Substitutions in a nanobody against an N-acetyltransferase

Target, an N-acetyltransferase from Pseudomonadota: MQTEICRLTADEHDAAYRQAAYELLQQNGWAHRISSLEQFTALVNASACNFIALKDGQVIGYIRGITDGLSNGYISMLVVDPAYRKQGVGRDLVQAVINSAPGATWVLRAGHEGSANFFEKLGFEISTMAMERNRNS

Starting nanobody, numbered sequentially along the chain: EVQLVESGGGVVQPGGSLRLSCAASGSNFSDNDMAWYRQAPGKQRELVALIFASGSRLSADSVKGRFTISRVNAKDTVYLQMNSLRPEDTALYYCYMGKIADGKRFQYWGQGTLVTVSS

Modelled complex:
């Protein structure tokens, strides 16, 4: 009954959880960013902070944090199973990432409806200093 | 005024068990995330286990399966049940309470309770 927040790795013993997280991402707006489980596994391996939320053995959320553990971090691919939204799962996942590198500046793109307000309640602010270089430039 | 009072530390042999308690006052306990951190001599303070206001839990890999965090909101108290203790668990254990309200972080620390695991 309790939700558990767990690190997710690219190791074989996490393969079932990675498959479930991949499927959750595919079903919830990330399908065009991740074309295969193999690609997702490579992303997990390259990222320092991957967490899943588990309830009764079911993956109900995932978050990806890229960080050096010290100075800087980037949050991507936050997803919560629609059936479990509004129960604090997304907030807990973000907090797990932030607490893994508490001295770092964390950056993200608020990409879907309502997400900016969600992150503002968690202490994020719109940045006047961030710059982006588009992947096709 | 927020206060966190830890108890339950002591000296125990490897393989033994201890239960840490942290009683909180001066804040709405149920709104807060609660955690235990530890710091061994010469080491950085590290998260041991966290229980979110939602009831979700997170444990460090080094203690999974051995330590269990829990909370009783009616008693304003968080617990850490520590089983199968090892010498490397020797540290000063700190209670943490924190929340984010209106975009602002509030966090509080206890003074710590010492756990020593030695033969």

All structures and binding effects here are inferred by computation, not observed.

1. Problem: The starting nanobody is the first template, the best design so far. Its S54, in CDR2, hydrogen-bonds to D92 on a target helix. Is this binder improved by S54N? Solution: It appears not; predicted binding worsens greatly. The mutant has no reliable modelled pose. The site probably suits a short hydroxyl side chain, and the longer amide may not fit against D92.

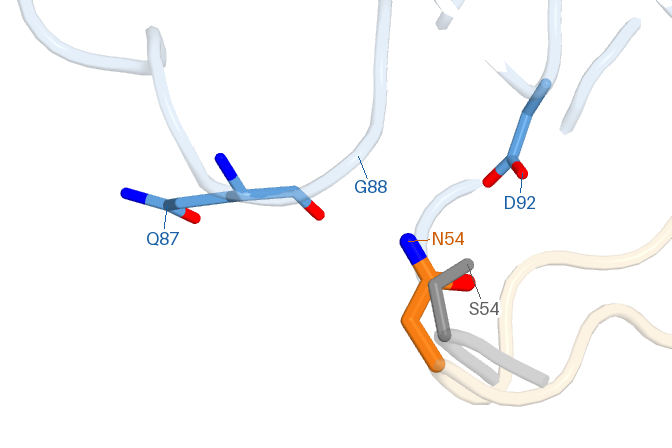
S54N laid onto the template's pose near Q87, G88 and D92, with the old side chain gray, the new one orange and target residues blue. In every panel, a dashed line is a polar contact in that particular model; only those that persist from model to model count as bonds in the text.

2. Problem: G55 in CDR2 grazes the target's Q2 and T3. What is the net effect on binding when the template is altered to give the G55Q mutant? Solution: No net effect is predicted. Q55 rests against the target's Q2, but contact with this terminal loop seems to be worth little.

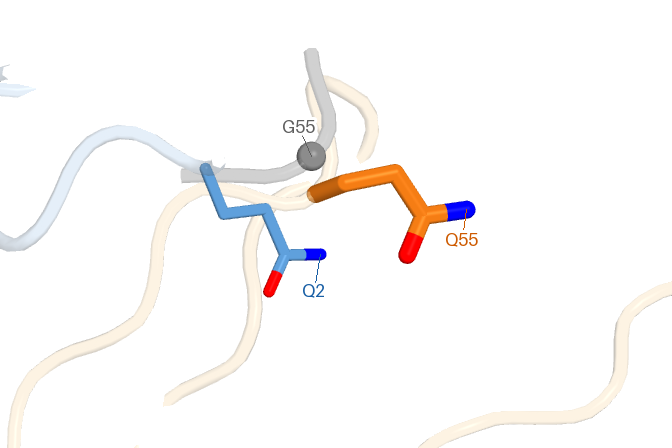
G55Q beside target Q2.

3. Problem: In CDR2, F52 lies against target I5 and D92, and G55 grazes Q2 and T3. Binder R57 contacts target Q2, salt-bridges to E4 and pairs its backbone with T3 and I5. If we introduce F52R, G55K and R57S, should we expect improvement? Solution: No, expect a steep decline. No dependable pose emerges. Putting a charge beside the target's nonpolar I5 is a plausible cause, but the substitutions cannot be judged separately.

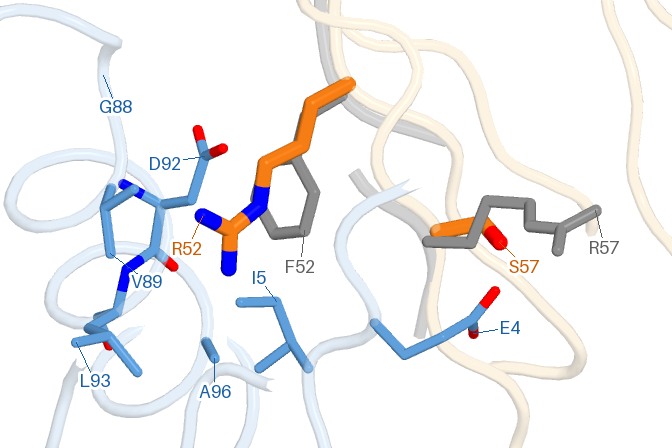
F52R and R57S laid onto the template's pose near target E4, I5, D92 and A96.

4. Problem: Binder F52 touches both the target's strand, at I5, and its helix, at D92. Is the F52V mutant better, worse or the same as the template? Solution: Far worse, by prediction, with no credible pose. Valine is also hydrophobic, but is probably too small to span the two surfaces as the ring does.

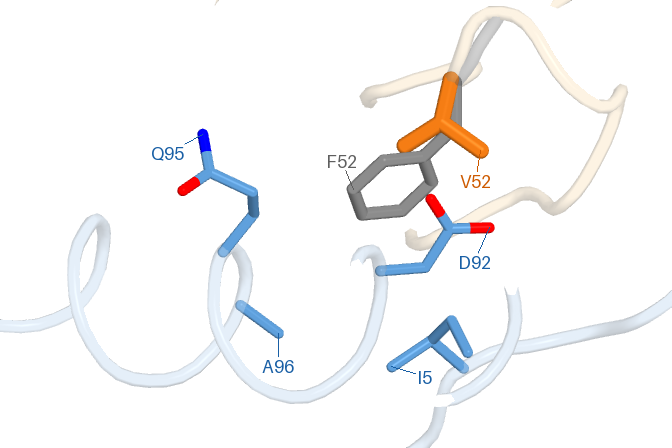
F52V near target I5, D92, Q95 and A96.

5. Problem: Binder S54 bonds to target D92, binder R57 runs along target Q2 to I5, and G103 in CDR3 brushes target E120, K121 and G123. Is this binder improved by S54T, R57I and G103L? Solution: It appears not; predicted binding is about unchanged. T54 keeps the hydrogen bond, I57 keeps the backbone pairing without the salt bridge, and L103 only skims target P102. The pose shifts, and binder F52 leaves target I5 while binder A101 meets target Q95. Gains may offset losses, so the template stays.

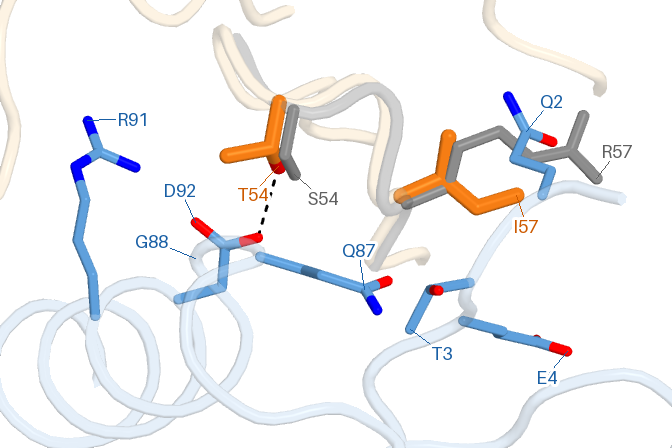
R57I and S54T near target Q2, T3, E4 and D92.

6. Problem: S56 in CDR2 touches target T3 and hydrogen-bonds to D92. What is the net effect of S56Y on binding? Solution: A large predicted loss. The mutant cannot be placed on the target with confidence. A tyrosine ring is probably too bulky for the space between those two residues.

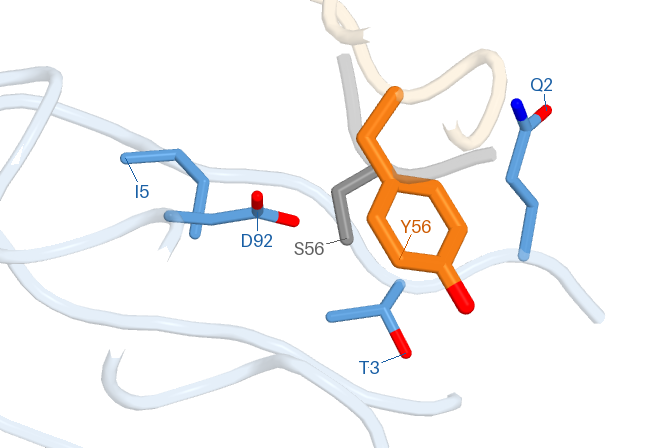
S56Y near target Q2, T3, I5 and D92.

7. Problem: Binder G103 makes only glancing contact with target E120, K121 and G123. If we introduce G103N, should we expect the binder to improve? Solution: Yes, improvement is expected. N103 lies against the target's helical E120, plausibly supplying surface that glycine lacks. Elsewhere, binder D33 gains a hydrogen bond to target Q95, and framework Y37 and Q44 reach target P102 and L70, although binder R57 draws away from E4. G103N enters the template.

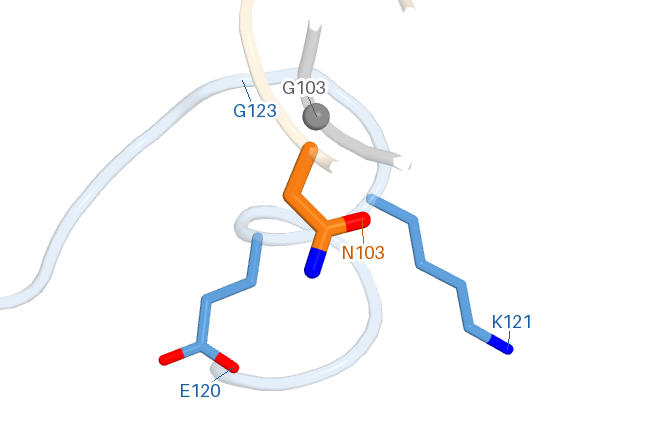
G103N near target E120, K121 and G123.

8. Problem: N28 in CDR1 has no lasting contact with the target. Is the N28T mutant better, worse or the same as the template? Solution: About the same, as modelled. T28 also stays clear of the target, which probably explains the result. A salt bridge from binder K104 to target E125 disappears at no evident cost.

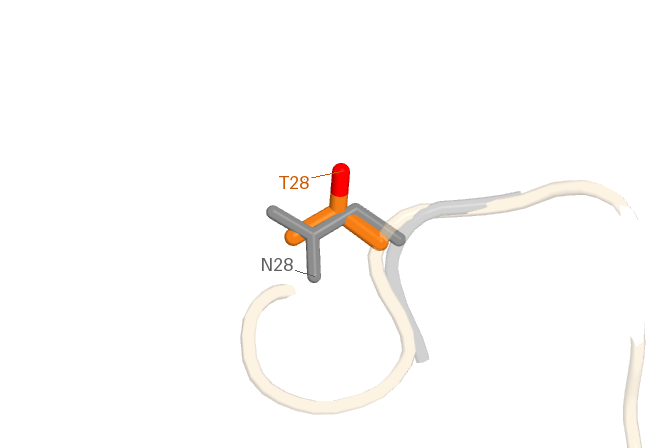
N28T, with no target residue close enough to be drawn.

9. Problem: Binder R57 now pairs its backbone with target I5, S59 in CDR2 makes no stable contact, and N103 touches target E120. Is this binder improved by R57K, S59T and N103F? Solution: It appears so in the prediction. K57 keeps the pairing, T59 stays off the target, and F103 covers target K121 as well as E120, while binder K104 loses its bridge to E125. The ring may suit the hydrocarbon stems of those charged side chains, but no substitution is isolated. All three enter the template.

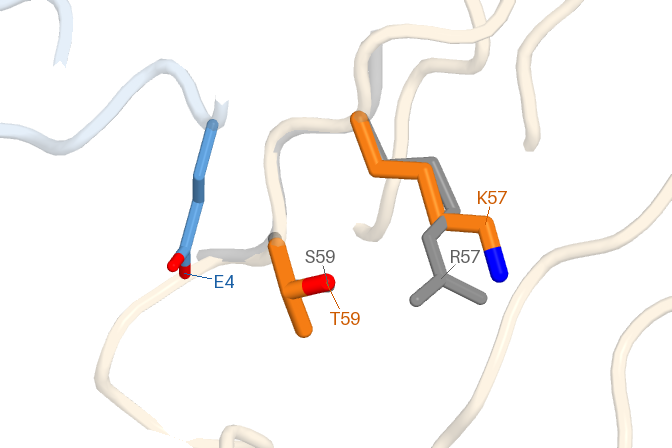
R57K and S59T, with target E4.

10. Problem: Binder G55 just brushes target Q2. What is the net effect of G55L on binding? Solution: No net effect is computed. L55 scarcely reaches the target's Q2 either. Like glutamine, leucine seems to be tolerated here because the position sits at the rim of the interface.

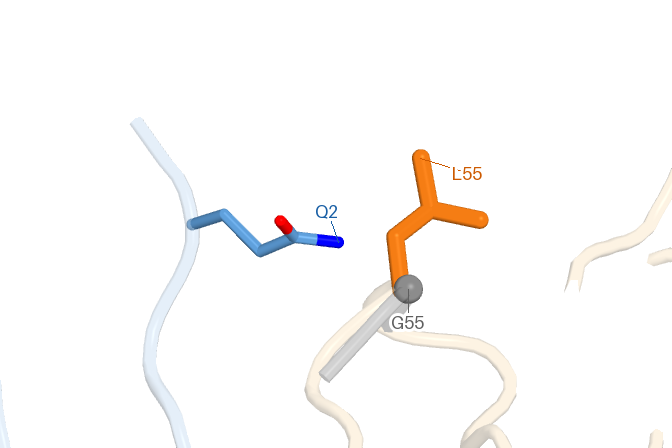
G55L beside target Q2.

11. Problem: D33 in CDR1 salt-bridges to target R91 and hydrogen-bonds to Q95. In CDR2, L50 touches target N99, and F52 nestles among I5, D92, Q95 and A96. If we introduce D33R, L50V and F52W, should we expect improvement? Solution: No, expect a severe decline. No trustworthy pose is found. R33 could repel the target's R91, W52 could crowd its site and V50 could fall short of N99, but their shares are unknown.

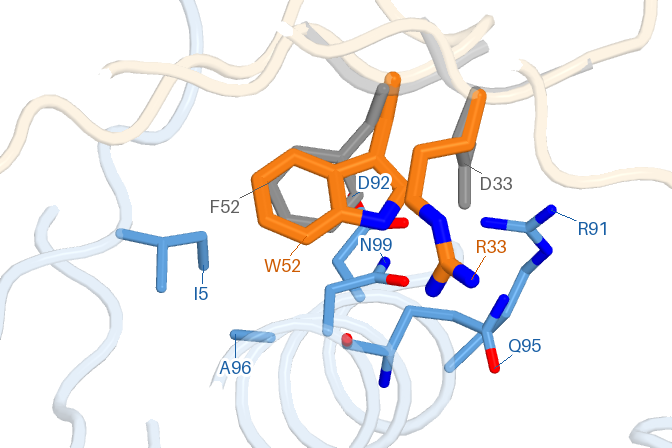
F52W and D33R laid onto the template's pose near target I5, R91, D92, Q95 and A96.

12. Problem: Binder F52 contacts target I5, D92, Q95 and A96 in the present template. Is the F52V mutant better, worse or the same in this setting? Solution: Far worse in the prediction, again without a reliable pose. The substitutions adopted since the start evidently cannot make up for the missing ring.

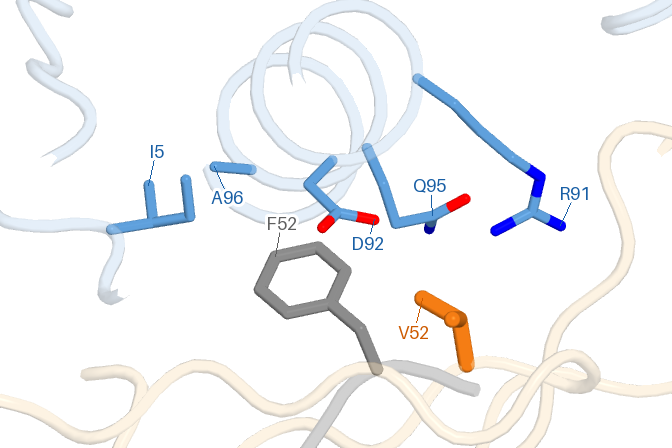
F52V near target I5, R91, D92, Q95 and A96.

13. Problem: Binder S56 now rests on target T3 and hydrogen-bonds to its backbone. Is this binder improved by S56T? Solution: It appears not; predicted binding hardly changes. T56 gives up the hydrogen bond but touches target T3, E4 and I5, apparently an even trade. There seems to be room for an extra methyl group, though not for tyrosine's ring.

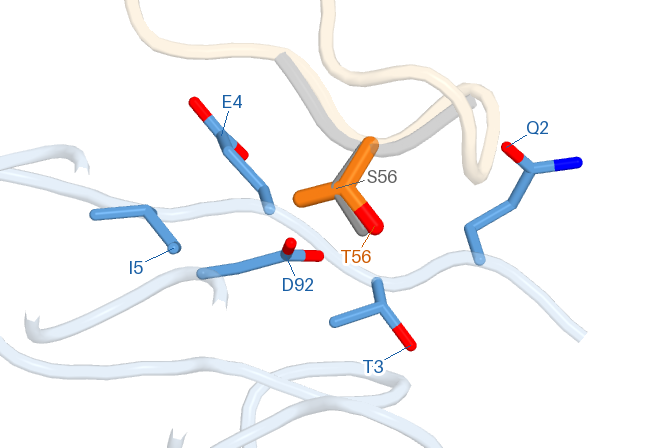
S56T near target T3, E4, I5 and D92.

14. Problem: Y96, at the base of CDR3, lies against target N99 and hydrogen-bonds to it. What is the net effect of Y96D on binding? Solution: A net loss is predicted. D96 hardly reaches the target's N99, probably because it is too short. Binder Y37 gains a bond to N99, but binder D33 loses its bond to target Q95, and binder Q107 parts from target P102.

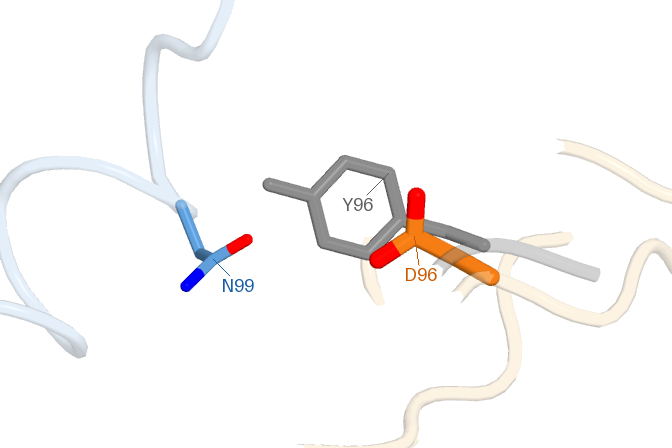
Y96D beside target N99.

15. Problem: Binder F52 sits among target I5, D92, Q95 and A96, and K57 pairs with the backbone of I5. R105 in CDR3 bonds to target Q95 and touches I98. If we introduce F52Y, K57Y and R105Y, should we expect improvement? Solution: No, expect a sharp decline. Y52 leaves target I5 and bonds to the backbone of D92 and A96, Y57 keeps the strand pairing, and Y105 has no stable contact. The pose shifts, separating binder Y37 from target N99 and P102. The added hydroxyl at 52 or the missing arginine could be responsible; neither is tested alone.

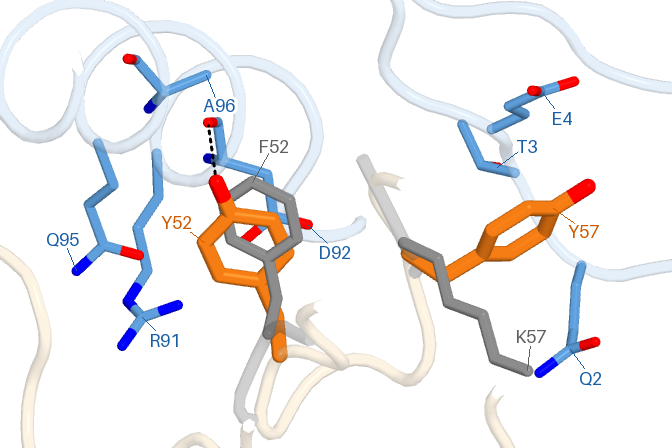
F52Y and K57Y near target Q2, T3, E4, D92, Q95 and A96.

16. Problem: G98 in CDR3 makes no consistent contact with the target. Is the G98D mutant better, worse or the same as the template? Solution: Better, as computed. D98 hydrogen-bonds to target Q95 and N99, whose amides are good donors for a carboxylate, and binder R105 also gains a bond to N99. These links seem to outweigh the lost contacts of binder L50 with N99 and binder Q107 with target P102. G98D enters the template.

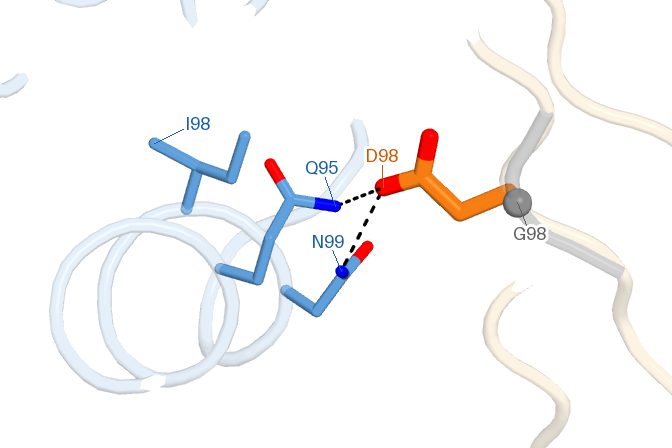
G98D near target Q95, I98 and N99.

17. Problem: Binder D98 hydrogen-bonds to target Q95 and N99. Is this binder improved by D98Q? Solution: It appears not; predicted binding worsens. Q98 bonds only to target Q95, and binder D33 loses its own bond to that residue. The longer, neutral side chain is probably less able to bridge both amides.

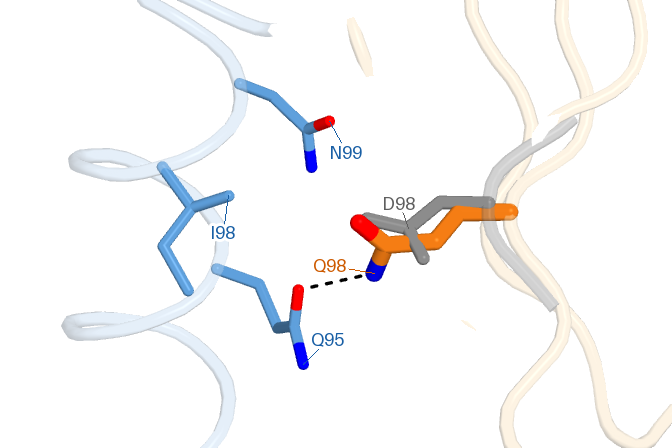
D98Q near target Q95, I98 and N99.

The best design overall carries R57K, S59T, G98D and G103F. It has a confidently modelled interface and is predicted to bind far better than the starting nanobody.

Final sequence: EVQLVESGGGVVQPGGSLRLSCAASGSNFSDNDMAWYRQAPGKQRELVALIFASGSKLTADSVKGRFTISRVNAKDTVYLQMNSLRPEDTALYYCYMDKIADFKRFQYWGQGTLVTVSS

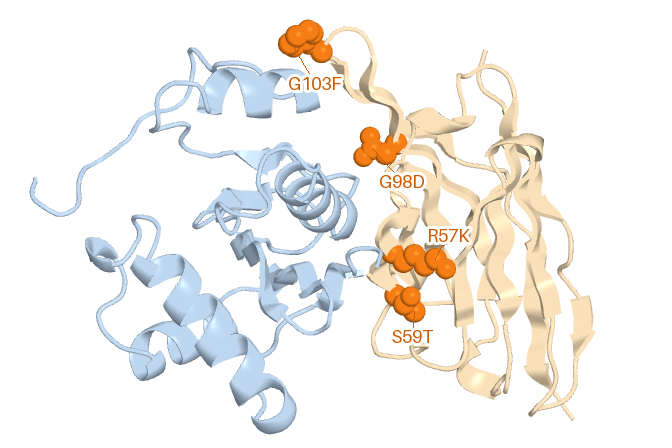
The final complex, with the target pale blue, the binder pale orange and side chains that differ from the start as orange spheres.

The predictions favor a binder that holds the target's strand at I5 together with the helix from R91 to N99. Phenylalanine at binder position 52 spans the two, with L58 alongside against target I5, F51 and A96. Positions 54 and 56 suit small hydroxyl side chains, facing target D92 and T3. Position 57 pairs through its backbone, and its side chain appears less important.

Along the helix, the favored binder partners are polar: D33 for target R91 and Q95, D98 for Q95 and N99, and Y96 and R105 for N99. At position 103, asparagine improves on glycine against target E120, and phenylalanine, adopted with two other substitutions, reaches K121 too. The substitutions tried at 28 and 55 make little predicted difference.

The predictions argue against valine at 52, asparagine at 54, tyrosine at 56, aspartate at 96 and glutamine in place of D98. Arginine, tryptophan or tyrosine at 52, arginine at 33 and tyrosine at 105 are also suspect, though each appears only alongside other substitutions.